# Side-chain replacements in a minibinder against UPF0213 protein GRH90_01155

The target was the UPF0213 protein GRH90_01155 from Enterobacterales. Its site comprised helices in the latter half of the chain and the loops beside them. All structures and outcomes described here were predicted by computation, and none was measured.

Target sequence: MTLSWHLYLIRTAGGALYTGVTTDVVRRLGQHQRGRGAKALRGKGPLTLAYHCPAGDRGKALRWEYRIKQLTRAQKELLVASQGQSLEDIWPSLQPQQRSPGGEVSGKACGLPYVKAPAD

Starting binder, 70 residues: SPTRRERRLHRLFAEMFLITYQRARANPKLAEGLLRLILRMIKEEGVDTRAIRRLKRRIRRLLRRVEAAQ

Co-folded model of the target and the binder:
């Protein structure tokens, strides 16, 4: 049986979101909480698990981790809110969309802020 | 004038709203959840600027449209 990897997001006390992958979310969260995990999370407690989902085998999980790490905080918050959907299902909804050229040409048609696509 | 923190929070919530707005027709149930999340976060942060009040009105307007469409 292939070992199942999970993608997870951890919320820090300051409200930031940290992305990781693991085969055991409970054990990994405990490591972070004890300061034995990622250096970026040390001193940032209390830590909570904001999101987790199956991410497939190790290779797929690592590719998802790279993609999710590139998201803005706003996009990560939307991922957290989508619990109950697979990464494949929610991923298109997380991507910024280019505004229609017609809408952009009007210049003043949209009062909403624009979300810039991540680099590459 | 808003503080640096207030400007950063407005940018965050505005980004979240824009992404939700772009997806609301395709996935109204997700959009409803996301809009309610933004309102809850605004309340929890205690931010109350003119820009935030305008954003809240837009969020509530879209929320009503999404609820009516279900």
């Amino acid at each position: 049986m292939t070992l199942s990897w999970h993608l997870y997001l951890i919320r820090t006390a300051g409200g930031a979101l940290y992305t990781g992958v693991t085969t055991d979310v409970v054990r990994r969260l405990g490591q972070h909480q004890r300061g034995r995990g990622a250096k970026a999370l040390r001193g940032k407690g209390p830590l909570t698990l904001a999101y987790h989902c199956p991410a497939g085998d190790r290779g797929k999980a690592l590719r998802w981790e790279y993609r999710i790490k590139q998201l803005t905080r706003a996009q990560k918050e939307l991922l957290v809110a989508s619990q109950g959907q697979s990464l494949e299902d929610i991923w298109p909804s997380l991507q910024p969309q280019q505004r229609s050229p017609g809408g952009e040409v009007s210049g003043k048609a949209c009062g909403l802020p624009y979300v810039k696509a991540p680099a590459d | 004038s808003p503080t640096r923190r207030e400007r950063r929070l407005h940018r965050l919530f505005a980004e979240m709203f824009l992404i939700t707005y772009q997806r609301a027709r395709a996935n109204p149930k997700l959009a409803e959840g996301l809009l309610r999340l933004i309102l809850r976060m605004i309340k929890e942060e205690g931010v109350d600027t003119r820009a935030i009040r305008r954003l809240k009105r837009r969020i509530r307007r879209l929320l009503r449209r999404v609820e009516a469409a279900q």

In the starting model, the binder's first and second helices lay against the target helix running through R73 to A81, and the first also reached the target around S93, Q97 and L112. Each step made a replacement in the parent, meaning the best design up to that point.

## Step 1: G33I

G33, in binder helix 2, had no lasting contact with the target. Relative to the parent, G33I made the predicted interaction stronger.

The isoleucine only grazed target A81, so contact alone hardly explained the gain. Glycine is unusually flexible, and replacing it may have steadied the helix. G33I was carried forward.

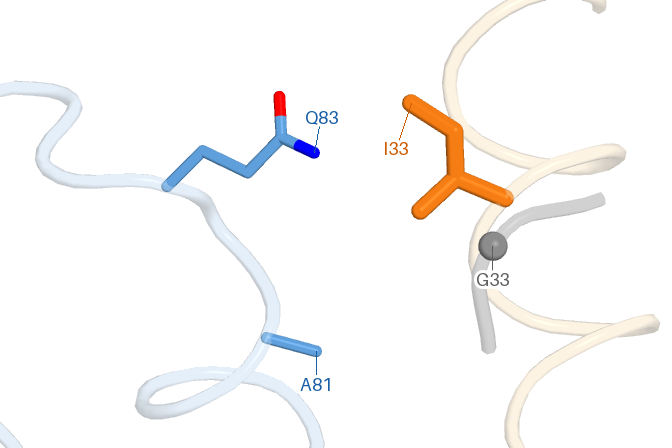
G33I near target A81 and Q83, with the old side chain in gray, the new one in orange and target residues in blue. In every panel, a dashed line is a polar contact in that particular model; some don't hold up in repeat predictions, and the text doesn't count them.

## Step 2: A14L

A14, in binder helix 1, did not steadily touch the target. The affinity prediction for A14L showed no real departure from the parent.

Leucine made no steady contact either, so its extra nonpolar surface probably had nothing on the target to cover. A14 stayed.

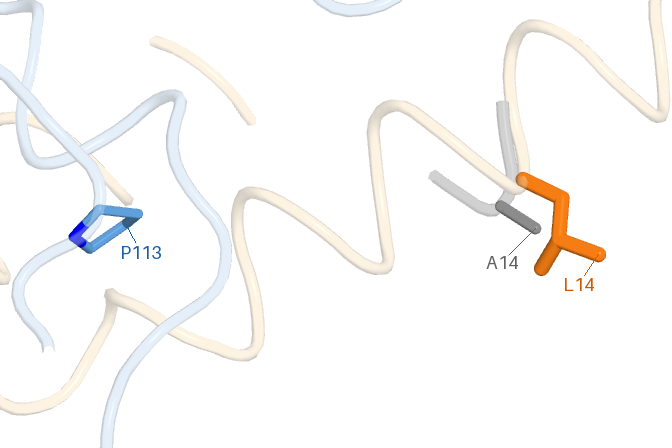
A14L, shown with target P113.

## Step 3: E15Y

E15Y replaced a glutamate in binder helix 1 that hydrogen-bonded to target T72 and rested against T72 and A74. Relative to the parent, the computed affinity was greatly lowered.

The variant could not be placed reliably, leaving its contacts unknown. A carboxylate suits a threonine hydroxyl and the partial positive charge near the start of a helix, and a bulky, neutral ring plausibly fitted this spot poorly. E15 was retained.

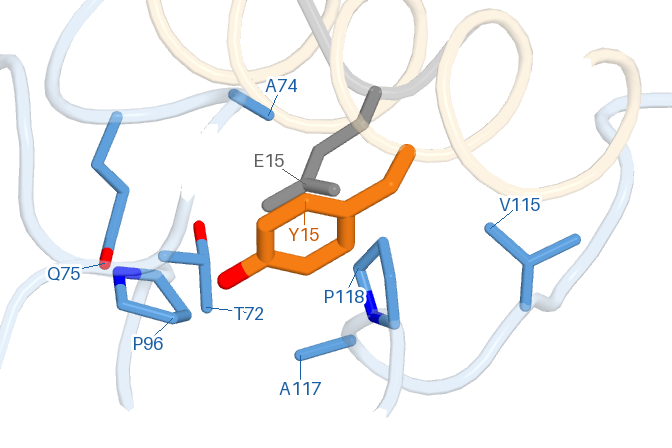
E15Y among target residues including T72, A74 and Q75.

## Step 4: E15Q

E15Q exchanged the same glutamate, the partner of target T72 and A74, for its neutral amide. Predicted binding strength seemed lower than for the parent.

Again no dependable pose emerged. Glutamine has nearly the same shape and can still hydrogen-bond, so the decline suggested that the charge mattered. The heavier loss with tyrosine suggested that size did too. The replacement was dropped.

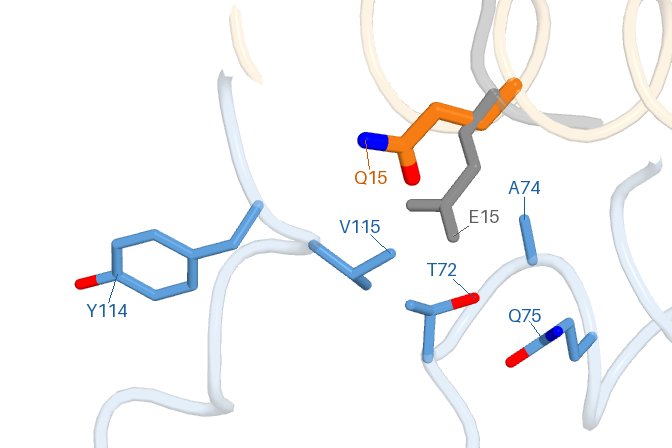
E15Q with target T72, A74, Q75, Y114 and V115.

## Step 5: I19Q

I19, in binder helix 1, nestled against target L78 and L94. Relative to the parent, I19Q made the modelled interaction far weaker.

The variant's position on the target was uncertain. The likely problem was polarity: an amide buried between leucines gives up its hydrogen bonds to water and receives none in return. I19 stayed.

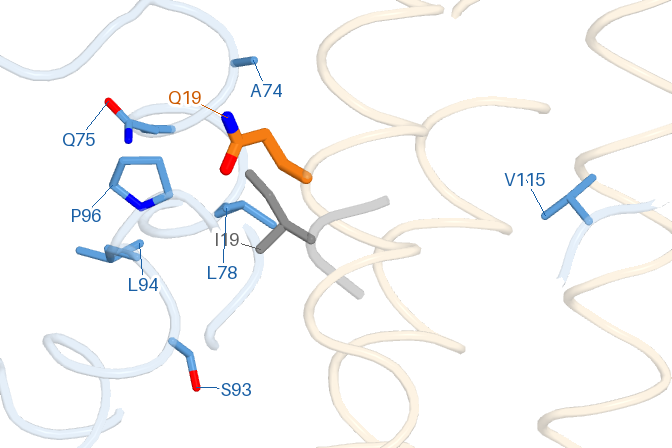
I19Q among target residues including L78, S93 and L94.

## Step 6: M16G

M16, in binder helix 1, lay across target A74, E77 and L78. The affinity prediction for M16G was a steep decline from the parent.

No trustworthy pose was obtained. Removing the side chain presumably left that face of the target helix uncovered, and glycine may also have loosened the binder's own helix. M16 was kept.

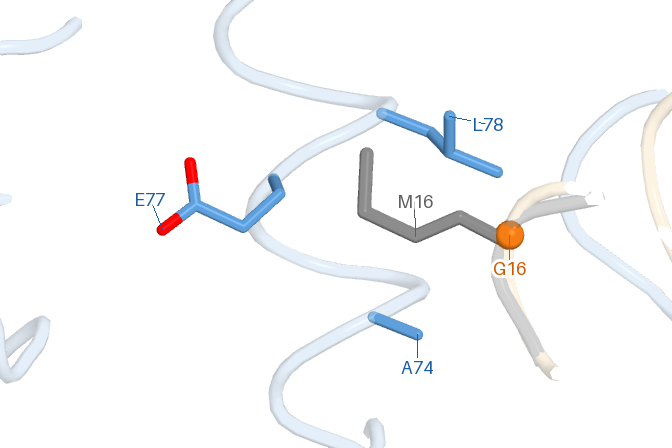
M16G laid onto the parent's pose, with target A74, E77 and L78.

## Step 7: L30I

L30I altered a leucine in binder helix 2 that touched target I90. The computed affinity was neither clearly raised nor lowered relative to the parent.

Isoleucine still touched I90, although binder E15 no longer packed against target T72. This nonpolar contact apparently tolerated either branching pattern. The parent was unchanged.

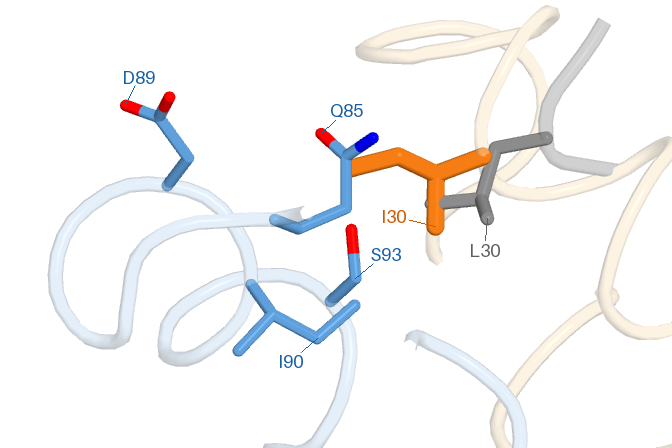
L30I with target Q85, D89, I90 and S93.

## Step 8: F17Q

F17, in binder helix 1, had touched target L112 in the starting model but had no steady target contact in the parent. Predicted binding strength for F17Q seemed far lower than for the parent.

The variant had no reliable pose, and the parent's contacts did not explain the loss. One possibility was that the ring helped hold the binder's helices together, a role poorly suited to glutamine. F17 stayed.

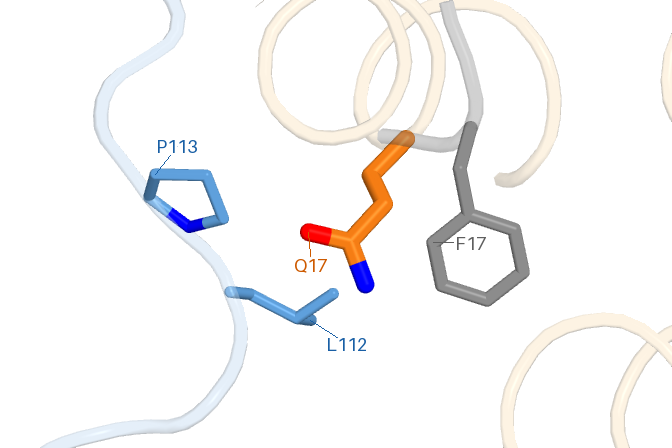
F17Q laid onto the parent's pose, with target L112 and P113.

## Step 9: Q22H

Q22, in binder helix 1, lay against target P96 and Q97 and hydrogen-bonded to the backbone of Q97. Relative to the parent, Q22H made the predicted interaction neither appreciably stronger nor weaker.

The binder shifted, and histidine rested against target Q97 and V115 without that hydrogen bond. The new packing may have offset what was lost. Q22 was retained.

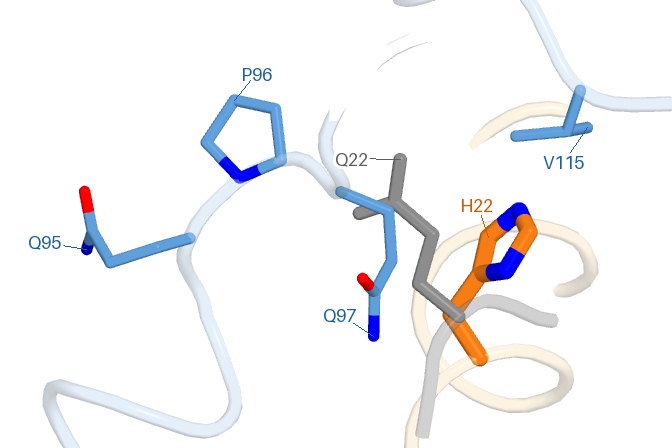
Q22H with target Q95, P96, Q97 and V115.

## Step 10: M16V

M16V put valine where the binder's methionine spanned target A74, E77 and L78. The affinity prediction was a large decline from the parent.

The complex could not be modelled with confidence. Taken with M16G, this suggested that the position needed reach as well as nonpolar character. Valine is short, and its branching next to the backbone is also less favorable in a helix. M16 stayed.

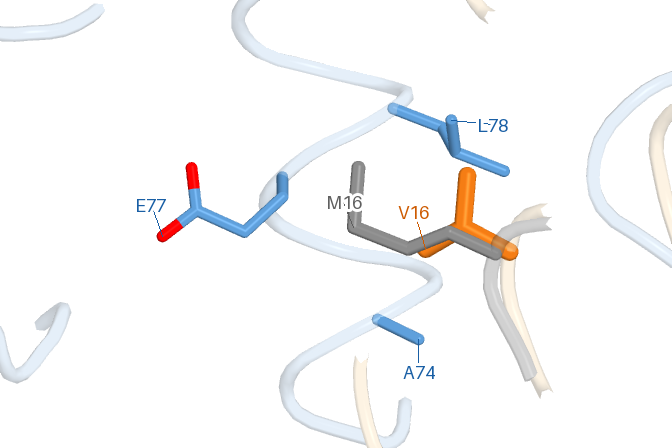
M16V laid onto the parent's pose, with target A74, E77 and L78.

## Step 11: R23N

R23N shortened a residue in binder helix 1 that hydrogen-bonded to the target backbone at P92 and Q95 and touched S93. Relative to the parent, the computed affinity was raised.

Asparagine bonded to the backbone of target S93 and Q95 and still lay against S93. A short amide can both donate and accept hydrogen bonds, and it probably gave up less freedom of motion than arginine in doing so. R23N joined G33I in the parent.

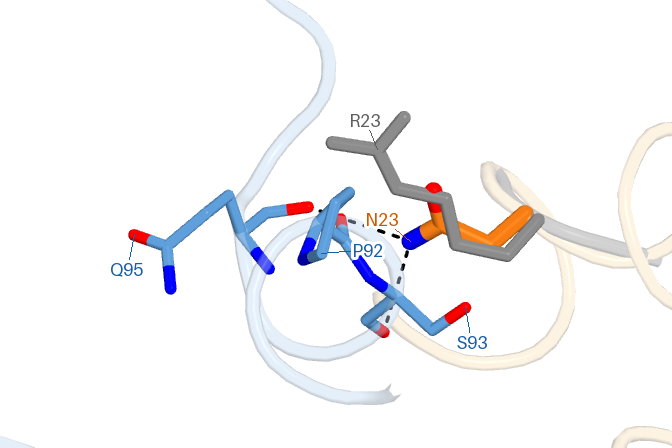
R23N with target P92, S93 and Q95, the old binder laid onto the new pose.

## Step 12: E15F

In the new parent, binder E15 still hydrogen-bonded to target T72 and touched T72 and A74. Predicted binding strength for E15F seemed much lower than for the parent.

No convincing placement was found. Phenylalanine has neither a charge nor a hydrogen-bonding group, and the result agreed with the inference from tyrosine and glutamine that this spot preferred a slim, acidic side chain. E15 was kept.

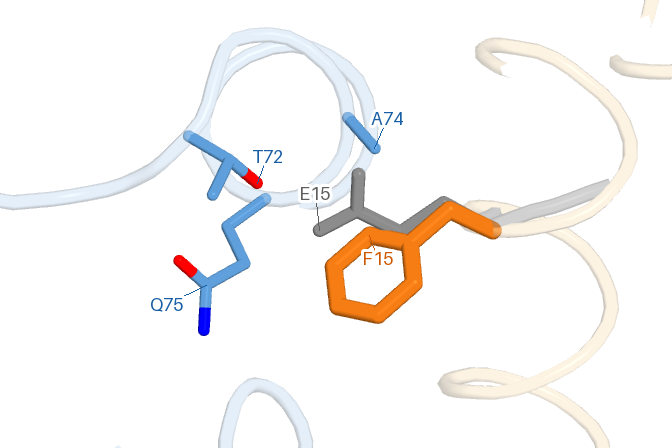
E15F laid onto the parent's pose, with target T72, A74 and Q75.

## Step 13: L62Y

L62, in binder helix 3, had no persistent target contact. L62Y left the modelled interaction about as strong as the parent's.

Tyrosine found no steady partner either, and binder Q22 lost its contact with target P96 at no evident cost. Position 62 probably lay outside the working interface. The replacement was not adopted.

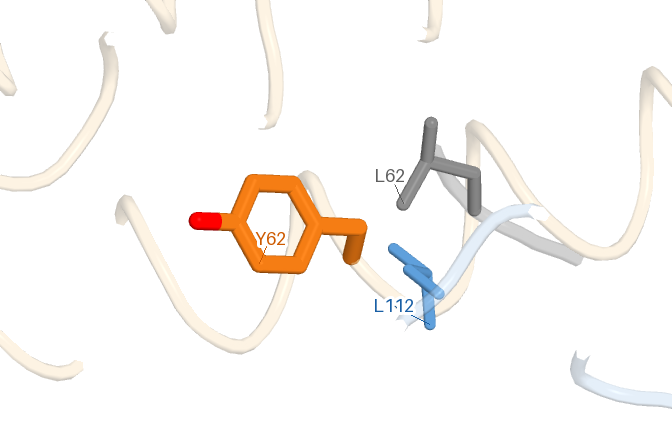
L62Y, shown with target L112.

## Step 14: N23Y

Binder N23 hydrogen-bonded to the backbone of target S93 and Q95 and rested against S93. The affinity prediction for N23Y was a sharp decline from the parent.

Tyrosine still touched S93 but made neither hydrogen bond, and binder I19 lost contact with target L94. New contacts, from binder L18 to target V115 and binder R58 to target P118, did not compensate. Both arginine and asparagine had bonded to the target backbone here, whereas the rigid ring probably could not and may have disturbed the packing nearby. N23 stayed.

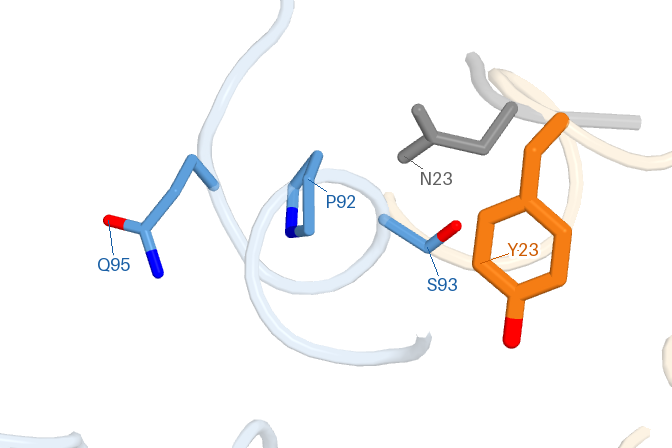
N23Y with target P92, S93 and Q95.

## Step 15: L34W

L34W enlarged a residue in binder helix 2 that sat against target L78 and A81. Relative to the parent, the computed affinity was greatly raised.

Tryptophan lay against target L78, I90, S93 and L94 and hydrogen-bonded to the backbone of L78. The pose shifted, and binder N23 gained a further hydrogen bond to target S93. The broad indole ring probably bridged the target's helices where leucine had been too small, while its NH supplied a polar anchor. L34W was carried forward.

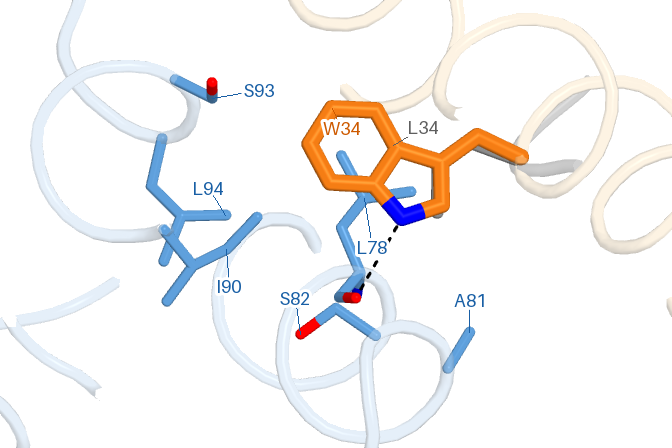
L34W with target L78, A81, S82, I90, S93 and L94.

## Step 16: R65L

R65, in binder helix 3, made no regular contact with the target. Predicted binding strength for R65L seemed roughly level with the parent.

Leucine reached target L112 in a shifted pose. That contact, toward the end of the target chain, may have been too peripheral to matter. R65 was retained.

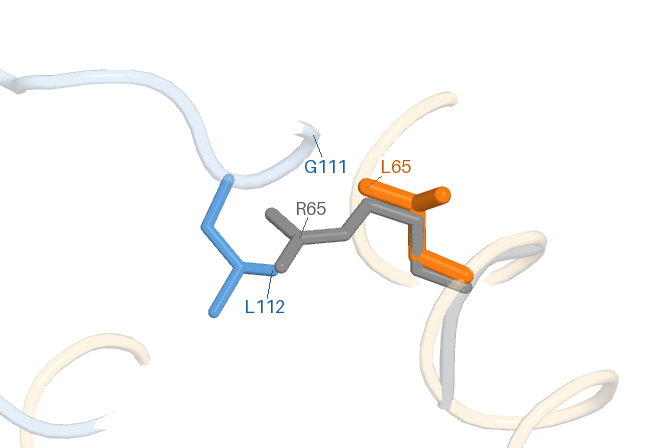
R65L with target G111 and L112, the old binder laid onto the new pose.

## The best design and what the target favored

The best design was G33I+R23N+L34W, predicted to bind far more strongly than the start, with a confidently modelled interface.

Final sequence: SPTRRERRLHRLFAEMFLITYQNARANPKLAEIWLRLILRMIKEEGVDTRAIRRLKRRIRRLLRRVEAAQ

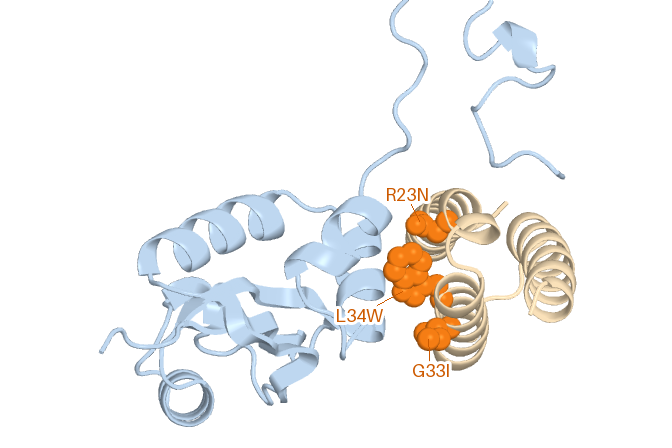
The whole final complex, with the target in pale blue, the binder in pale orange and the side chains of G33I+R23N+L34W as orange spheres.

The predictions favored a nonpolar center built around target L78. On the binder, this meant a long methionine at 16 across target A74, E77 and L78, a hydrophobic isoleucine at 19 against L78 and L94, and a large tryptophan at 34 reaching from L78 to I90 and L94. On either side they favored specific polar groups: glutamate at binder position 15 for target T72, and a compact asparagine at 23 for target S93 and its backbone. They also preferred isoleucine to glycine at binder position 33 and phenylalanine to glutamine at 17, possibly for the sake of the binder's own fold.

The replacements tried at binder positions 14, 22, 30, 62 and 65 made little predicted difference. The predictions argued against neutralizing E15, placing aromatic rings at 15 or 23, shortening M16, and putting a polar amide in place of F17 or I19.